The target is an M48 family metallopeptidase from Gammaproteobacteria, possibly a single domain of it.

Target sequence: MSGRVADYQSRMEVAPAGVKVQDLGYRWGSCGKGDWLYFHWKTILLPARIAEYVVVHEIAHLHEPHHTPAFWLRVERAMPDYYQRKTWLAEHGIDVEGI

Starting nanobody, numbered sequentially along the chain: QVQLQESGGGLVQAGGSLTLSCAVSGLTDNIIMMGWFRQAPGKEREFVAAISSSGGDTYYTDSVKGRFTISRDNAKNTVFLQMNSLKPEDTAVYYCAAQFLLVSARLRLRALEPYWGQGTQVTVSS

Here is the predicted structure of the unmutated complex.
């Protein structure tokens, strides 16, 4: 059954138990217990393509709780240009946080 | 397809009050946050207020704290901005914004494209 091998390669299909928006201090997102995703409320102030990166980053934590090579591979598979977006956030996130 | 429709703008004297409304139609089940932004002539669009879909956590820019209140009617997918003690510097076009999250990994990229309304004018006279 070749479909079983394809299913393991298709590990992008994941759903969190729920999503919450709150004040996360200096973090843009978090993956908590029970597969809940949390997003910092200022995420709505980010450019859409940057906010997408935050979402993909936290979804990847549903499979990889730590920032290992496997984690970044999942992010890259979902978002090949993730490094540019991550860099933008590192350089400009402080400007948004100053609100 | 999502559409946002603002209403409630108008002309008011300083010290007065207005309530803005934003009705959201279309695929509304995945809204995670809604907010209000404003743009005065010759200025960049600035954040005013935001409300989470999950529990009514509210956030405000410093210049409106204590004067403006954001709220949501979950049954109608409508967000309100109650504006009290209005000042001439509150004069602007007010925009509603909605942020969505699609929980399916197949469609994840649509989760954070903010949708914008067309804006409603608020003019505060001396």
């Amino acid at each position: 059954m070749s479909g079983r091998v394809a299913d393991y390669q298709s590990r992008m299909e994941v759903a969190p138990a729920g999503v919450k928006v709150q004040d996360l201090g200096y973090r843009w997102g978090s993956c908590g217990k029970g597969d809940w995703l949390y997003f910092h409320w200022k995420t709505i102030l980010l450019p859409a393509r940057i906010a997408e990166y935050v979402v993909v980053h936290e979804i990847a934590h549903l499979h990889e709780p730590h920032h290992t090579p496997a984690f970044w591979l999942r992010v890259e598979r979902a978002m090949p240009d993730y490094y540019q977006r991550k860099t933008w956030l590192a350089e400009h996130g402080i400007d948004v946080e100053g609100i | 397809q999502v559409q946002l429709q603002e209403s409630g703008g108008g002309l008011v004297q300083a010290g007065g009050s207005l309530t803005l409304s934003c009705a959201v139609s279309g695929l509304t089940d995945n809204i995670i946050m809604m907010g209000w932004f404003r743009q005065a002539p010759g200025k960049e669009r600035e954040f005013v207020a935001a409300i989470s879909s999950s529990g009514g956590d509210t956030y405000y820019t410093d210049s409106v704290k204590g004067r403006f209140t954001i709220s949501r009617d979950n049954a109608k997918n409508t967000v309100f901005l109650q504006m009290n003690s209005l000042k001439p510097e509150d004069t602007a076009v007010y925009y509603c914004a909605a942020q969505f999250l699609l929980v399916s990994a197949r469609l994840r990229l649509r989760a954070l494209e903010p949708y914008w309304g067309q804006g409603t004018q608020v003019t505060v006279s001396s």

Nothing here was measured: all structures and effects on binding are computed.

The first mutant is R108S/L112S, both in the binder's CDR3. The starting design has no reliable placement on the target, so neither old residue has known partners. In this binder, the pair is predicted to reduce binding. The mutant has no clear position either, leaving no contacts to explain the loss.

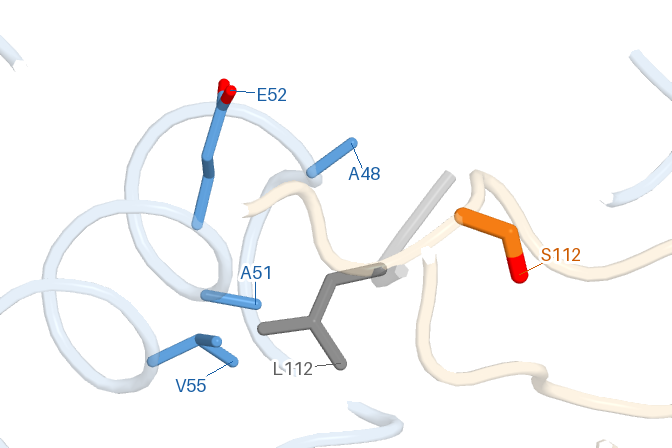
L112S near target A48, A51, E52 and V55, with the old side chain gray, the new one orange and target residues blue. Throughout, dashed lines are the polar contacts of just the one model drawn; the text follows the consensus of the predictions, so the two can differ.

Next, again from the start, Y59F/L112P removes a hydroxyl in CDR2 and puts proline in CDR3, at sites with no assignable contacts. Once these edits are introduced, the predicted interaction weakens. The binding mode stays unresolved, so the cause is unclear.

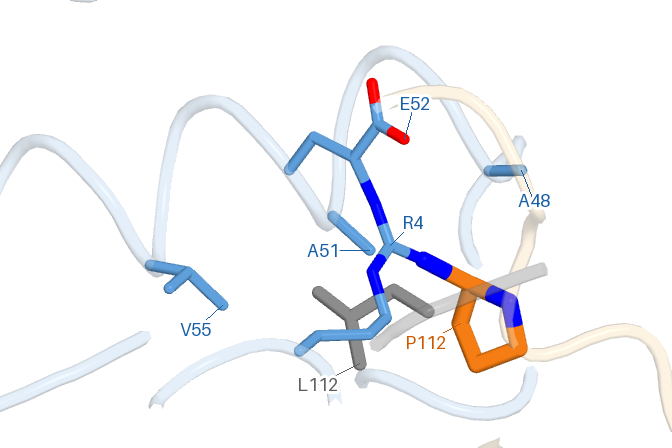
L112P near target R4, A48, A51, E52 and V55.

S52T/P114V places β-branched residues in CDR2 and CDR3, where the old partners are likewise unknown. The binder's modelled grip tightens, and this mutant becomes the current lead. A defined complex emerges, with T52 against target V21 and V114 against target I44. Both edits plausibly offer nonpolar surface to aliphatic partners, though their shares cannot be separated.

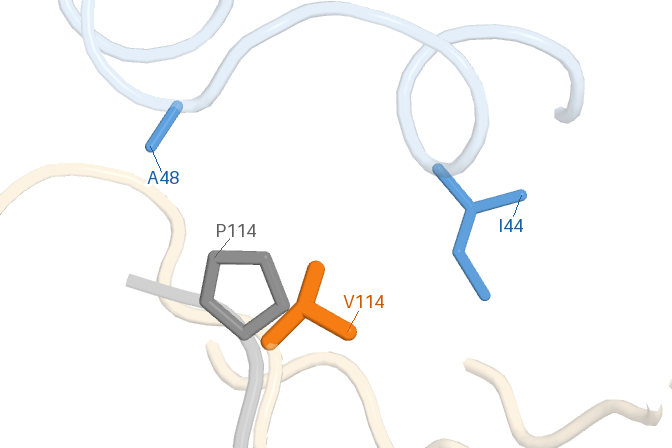
P114V with target I44 and A48.

L101F/A111V enlarges two CDR3 residues: L101 lies against target V19, F39 and V55, and A111 against target E52. The pair is predicted to boost binding greatly and is carried forward as the current lead. The binder shifts, with F101 covering target P16, V19 and F39 while V111 only grazes target E52 and V55. Binder F37 gains target I44 and binder R110 gains target P16, although binder L107 and L109 give up hydrophobic contacts. The ring probably suits this broad nonpolar patch, but the gain belongs to both edits together.

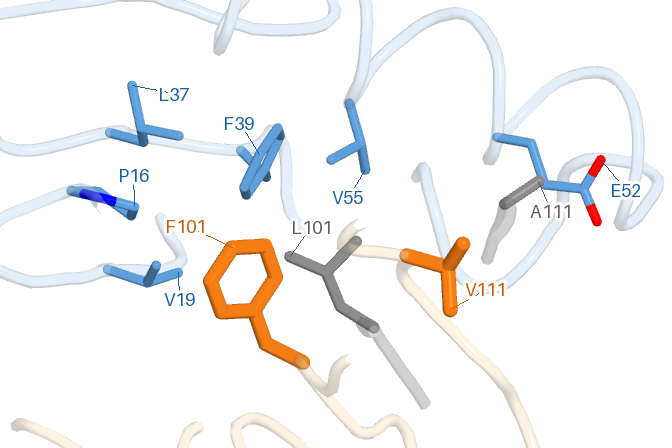
L101F/A111V with target P16, V19, L37, F39, E52 and V55.

M33Y/L109D changes a CDR1 methionine nestled among target V21, W41 and I44, and a CDR3 leucine resting on target R11. With these edits, the computed interaction weakens sharply. Y33 keeps those partners and adds a hydrogen bond to the W41 backbone, while D109 meets target Y8. But the binder moves, losing its Q99 hydrogen bond to target T43 and the contacts of F47 with target I99 and F101 with target P16. The new bond apparently cannot pay for that disruption.

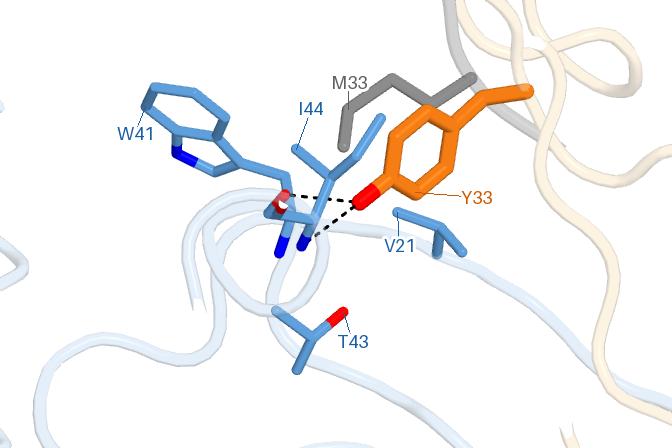
M33Y with target V21, W41, T43 and I44.

In F101Y/L112E, the binder's F101 starts on target P16, V19 and F39, and its L112 on target F39, T43 and V55. The predicted grip loosens greatly, and the complex no longer has a dependable arrangement. Burying a hydroxyl and a carboxylate against largely nonpolar surface would be costly, and either could be responsible.

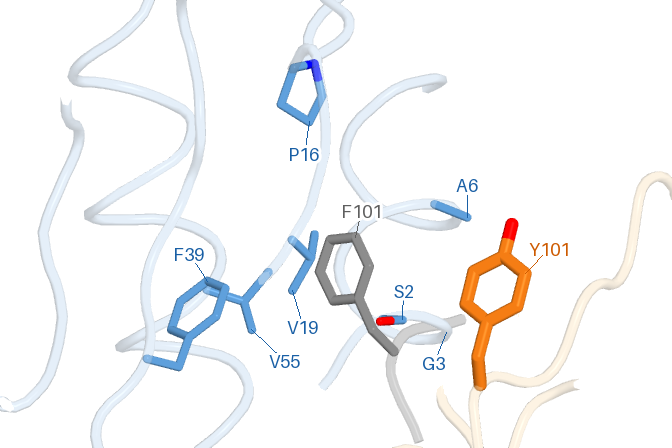
F101Y near target residues including P16, V19, F39 and V55.

L109G/V111L strips the binder side chain touching target R11 and enlarges the one grazing target E52 and V55. In this binder, the combination is expected to reduce binding severely. L111 engages E52 and V55 more fully, while G109 merely brushes target M12. Lost packing or added loop flexibility at the glycine may outweigh that contact, or leucine may fit poorly.

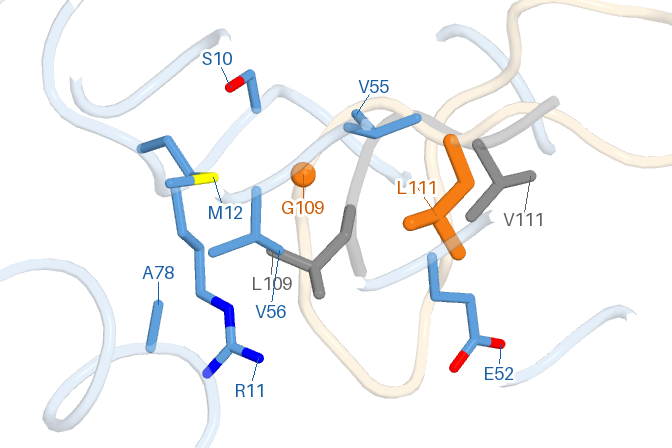
L109G/V111L with target residues including R11, M12, E52 and V55.

Q99R/R110Y/V111W alters three CDR3 positions. Q99 hydrogen-bonds to target T43 and touches I44, R110 lies over target A15 and P16, and V111 skims target E52 and V55. Once all three are introduced, the modelled interaction becomes far weaker. R99 keeps I44 but not the hydrogen bond. Y110 spreads over target S10, M12, P16 and I59, bonding to the S10 and V14 backbones, and W111 reaches target Q9. The accompanying shift pulls binder F101 and L112 off target F39, which probably costs more than the new contacts return.

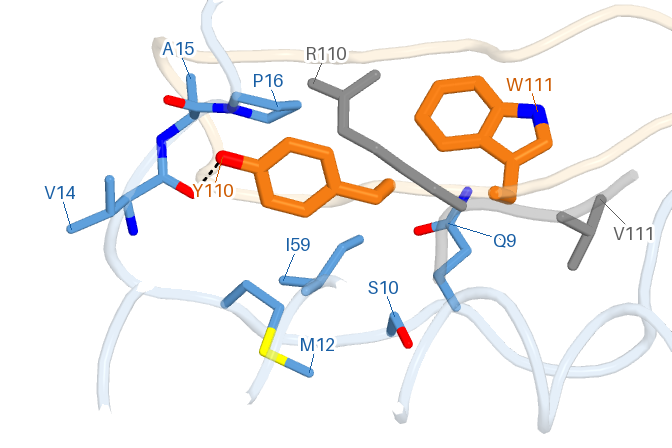
R110Y/V111W with target Q9, S10, M12, V14, A15, P16 and I59.

M33W/L112Q replaces the binder's methionine on target V21, W41 and I44 and its leucine on target F39, T43 and V55. The computed grip loosens drastically, and no trustworthy placement remains. An indole may be too bulky for the first site, and an amide too polar for the second.

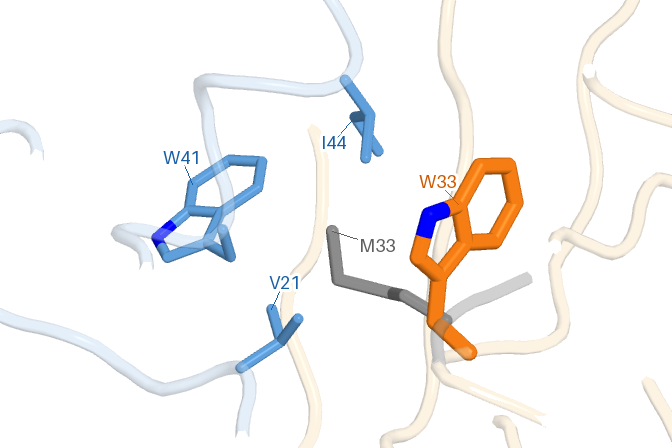
M33W near target V21, W41 and I44.

I32G/R110F removes a CDR1 side chain touching target V21 and swaps the arginine over target A15 and P16 for a ring. Together they are predicted to reduce binding heavily. G32 hardly reaches V21, while F110 settles among target V19, L37, F39, V55 and I59. As the binder shifts, F101 leaves target P16 for V21, T52 loses V21, and Y59 loses its hydrogen bond to the target D23 backbone. F110 may be competing for the patch F101 already fills.

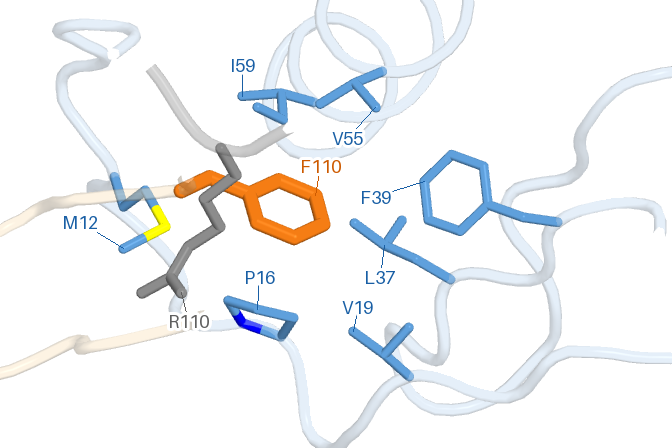
R110F with target M12, P16, V19, L37, F39, V55 and I59.

Y59M/F101D/V103R involves the binder tyrosine that bonds to the target D23 backbone and touches W41, the phenylalanine on target P16, V19 and F39, and a CDR3 valine with no persistent partner. With these edits the predicted interaction weakens greatly, and the binder's position becomes uncertain. Aspartate on a hydrophobic patch is a likely culprit, though methionine also forfeits the hydrogen bond.

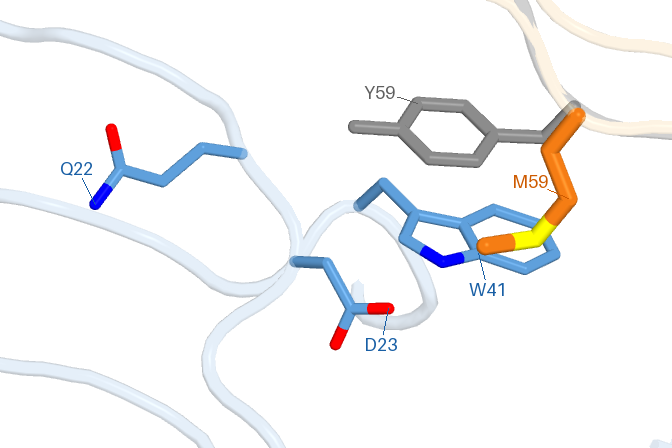
Y59M laid onto the earlier design's pose, with target Q22, D23 and W41.

F101M/L112V changes the two binder residues that share target F39, keeping both hydrophobic. The modelled grip is thereby loosened a great deal. M101 touches target F39 and V55, while V112 moves to target A51, E52 and V55. The binder slides, taking its F37 and V114 off target I44 and its R110 off target P16. Shape therefore seems to matter here as well as hydrophobicity.

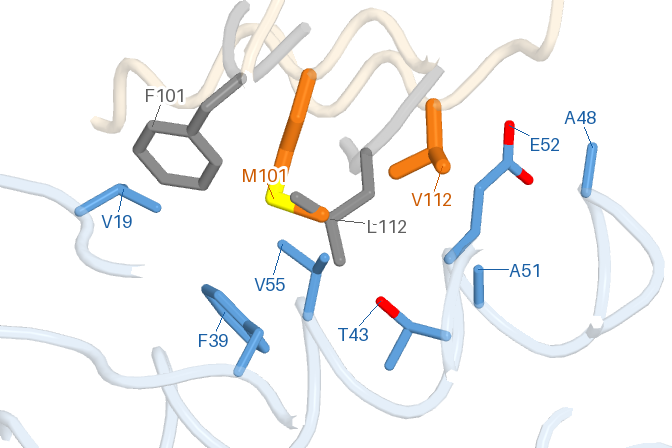
F101M/L112V with target residues including V19, F39, T43, E52 and V55.

I32L/T52D edits CDR1 and CDR2 residues that both touch target V21. In this binder, the pair leaves predicted binding about the same, and the current lead stays. L32 reaches target V19 as well, while D52 scarcely meets V21. Binder F47 loses target I99, and binder Y59 loses its bond to target D23. Gains and losses may roughly cancel.

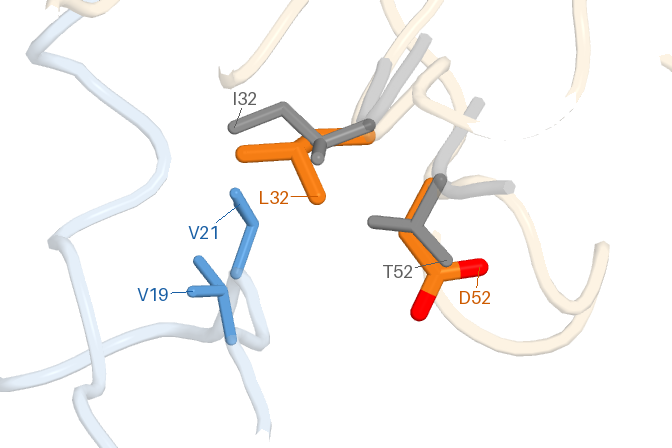
I32L/T52D with target V19 and V21.

M33L/T52S/A105G changes the binder's methionine on target V21, W41 and I44, its threonine on V21, and a CDR3 alanine with no lasting contact. The computed interaction persists essentially unaltered, and the edits are not kept. L33 preserves all three partners, S52 only brushes V21, G105 stays free, and the binder Y59 hydrogen bond lapses. Leucine seems an adequate substitute for methionine, and threonine at 52 looks dispensable in this setting.

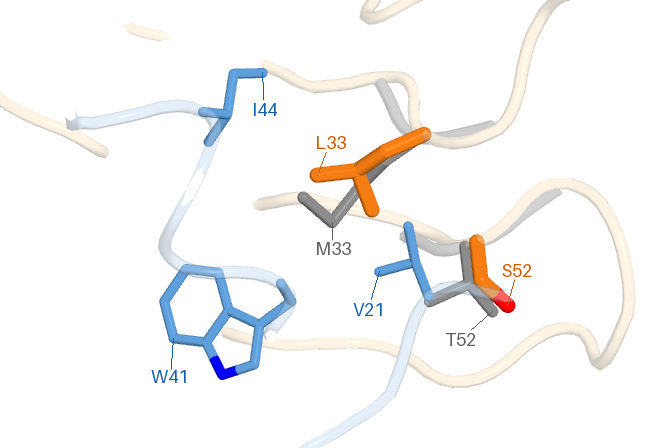
M33L/T52S with target V21, W41 and I44.

N30L/L109R/R110Y changes a CDR1 asparagine with no stable partner, the leucine on target R11 and the arginine over target A15 and P16. The predicted grip tightens, making this the current lead. L30 stays clear of the target, and Y110 lies against target P16 and I59. R109 forms a salt bridge with target E52, touches V56 and hydrogen-bonds to the A78 backbone, despite the like charge of target R85 nearby. These new bonds plausibly help, though no edit is isolated. Since R110Y also appeared in a much poorer mutant, its value may depend on the accompanying edits.

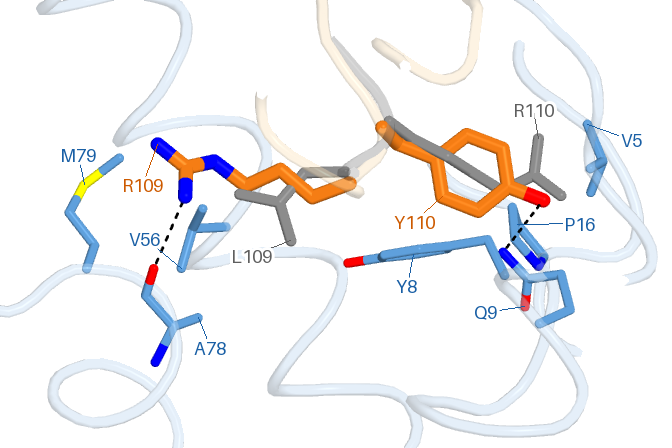
L109R/R110Y with target residues including Y8, P16, V56, A78 and M79.

Y59S/R108W shortens the binder tyrosine that bonds to the target D23 backbone and touches W41, and replaces the CDR3 arginine lying against target Y8. The pair is predicted to reduce binding. S59 retains W41 without the hydrogen bond, and W108 touches target Y8 and R11. That bond was lost earlier at little net cost, so the smaller side chain or the replaced arginine may also matter.

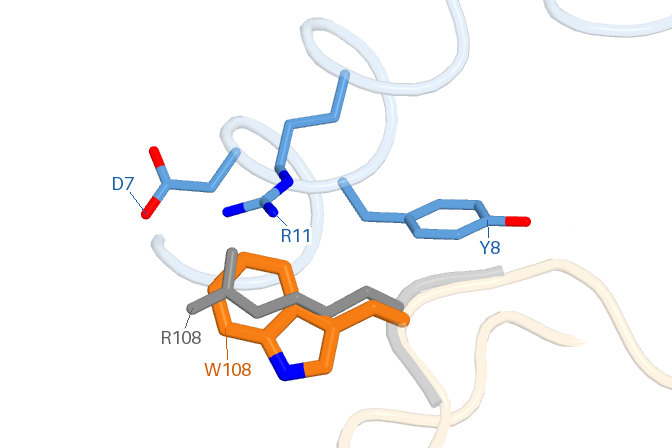
R108W with target D7, Y8 and R11.

The best design overall is N30L/S52T/L101F/L109R/R110Y/A111V/P114V, which has a confidently modelled interface and is predicted to bind far better than the start.

Its sequence: QVQLQESGGGLVQAGGSLTLSCAVSGLTDLIIMMGWFRQAPGKEREFVAAITSSGGDTYYTDSVKGRFTISRDNAKNTVFLQMNSLKPEDTAVYYCAAQFFLVSARLRRYVLEVYWGQGTQVTVSS

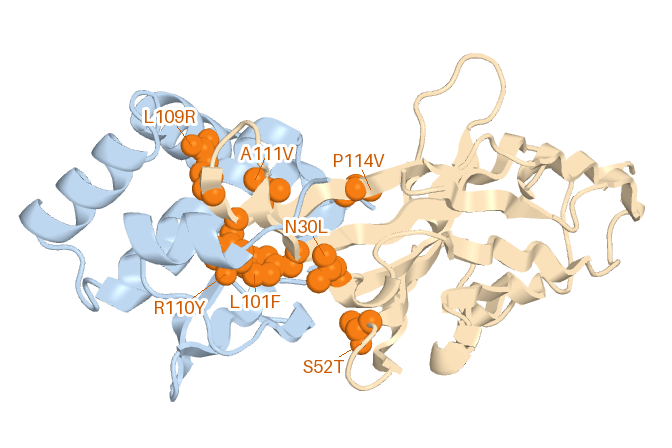
The final complex, with the target pale blue, the binder pale orange and side chains that differ from the start as orange spheres.

For this target, the predictions favor closely fitted hydrophobic side chains. At the center, binder F101 covers target P16, V19 and F39, and binder L112 meets target F39, T43 and V55. Methionine or leucine suits binder position 33, against target V21, W41 and I44, and isoleucine or leucine suits position 32, beside target V19 and V21. Binder V114 and framework F37 and F47 extend this packing around target W41, I44 and L45, while binder position 52 tolerates several small residues.

Around that core, the favored design pairs binder Q99 with target T43, binder Y59 with the target D23 backbone and W41, and binder R109 with target E52 and the A78 backbone. Binder R108 rests on target Y8, and binder Y110 on target P16 and I59.

With the caveat that every edit was tried in combination, the predictions argue against polar or smaller replacements for binder F101 and L112, large aromatics at 33, glycine at 32 or 109, aspartate at 109, and anything bulkier than valine at 111. Extra contacts are a poor bargain when they pull the binder's core residues off their partners.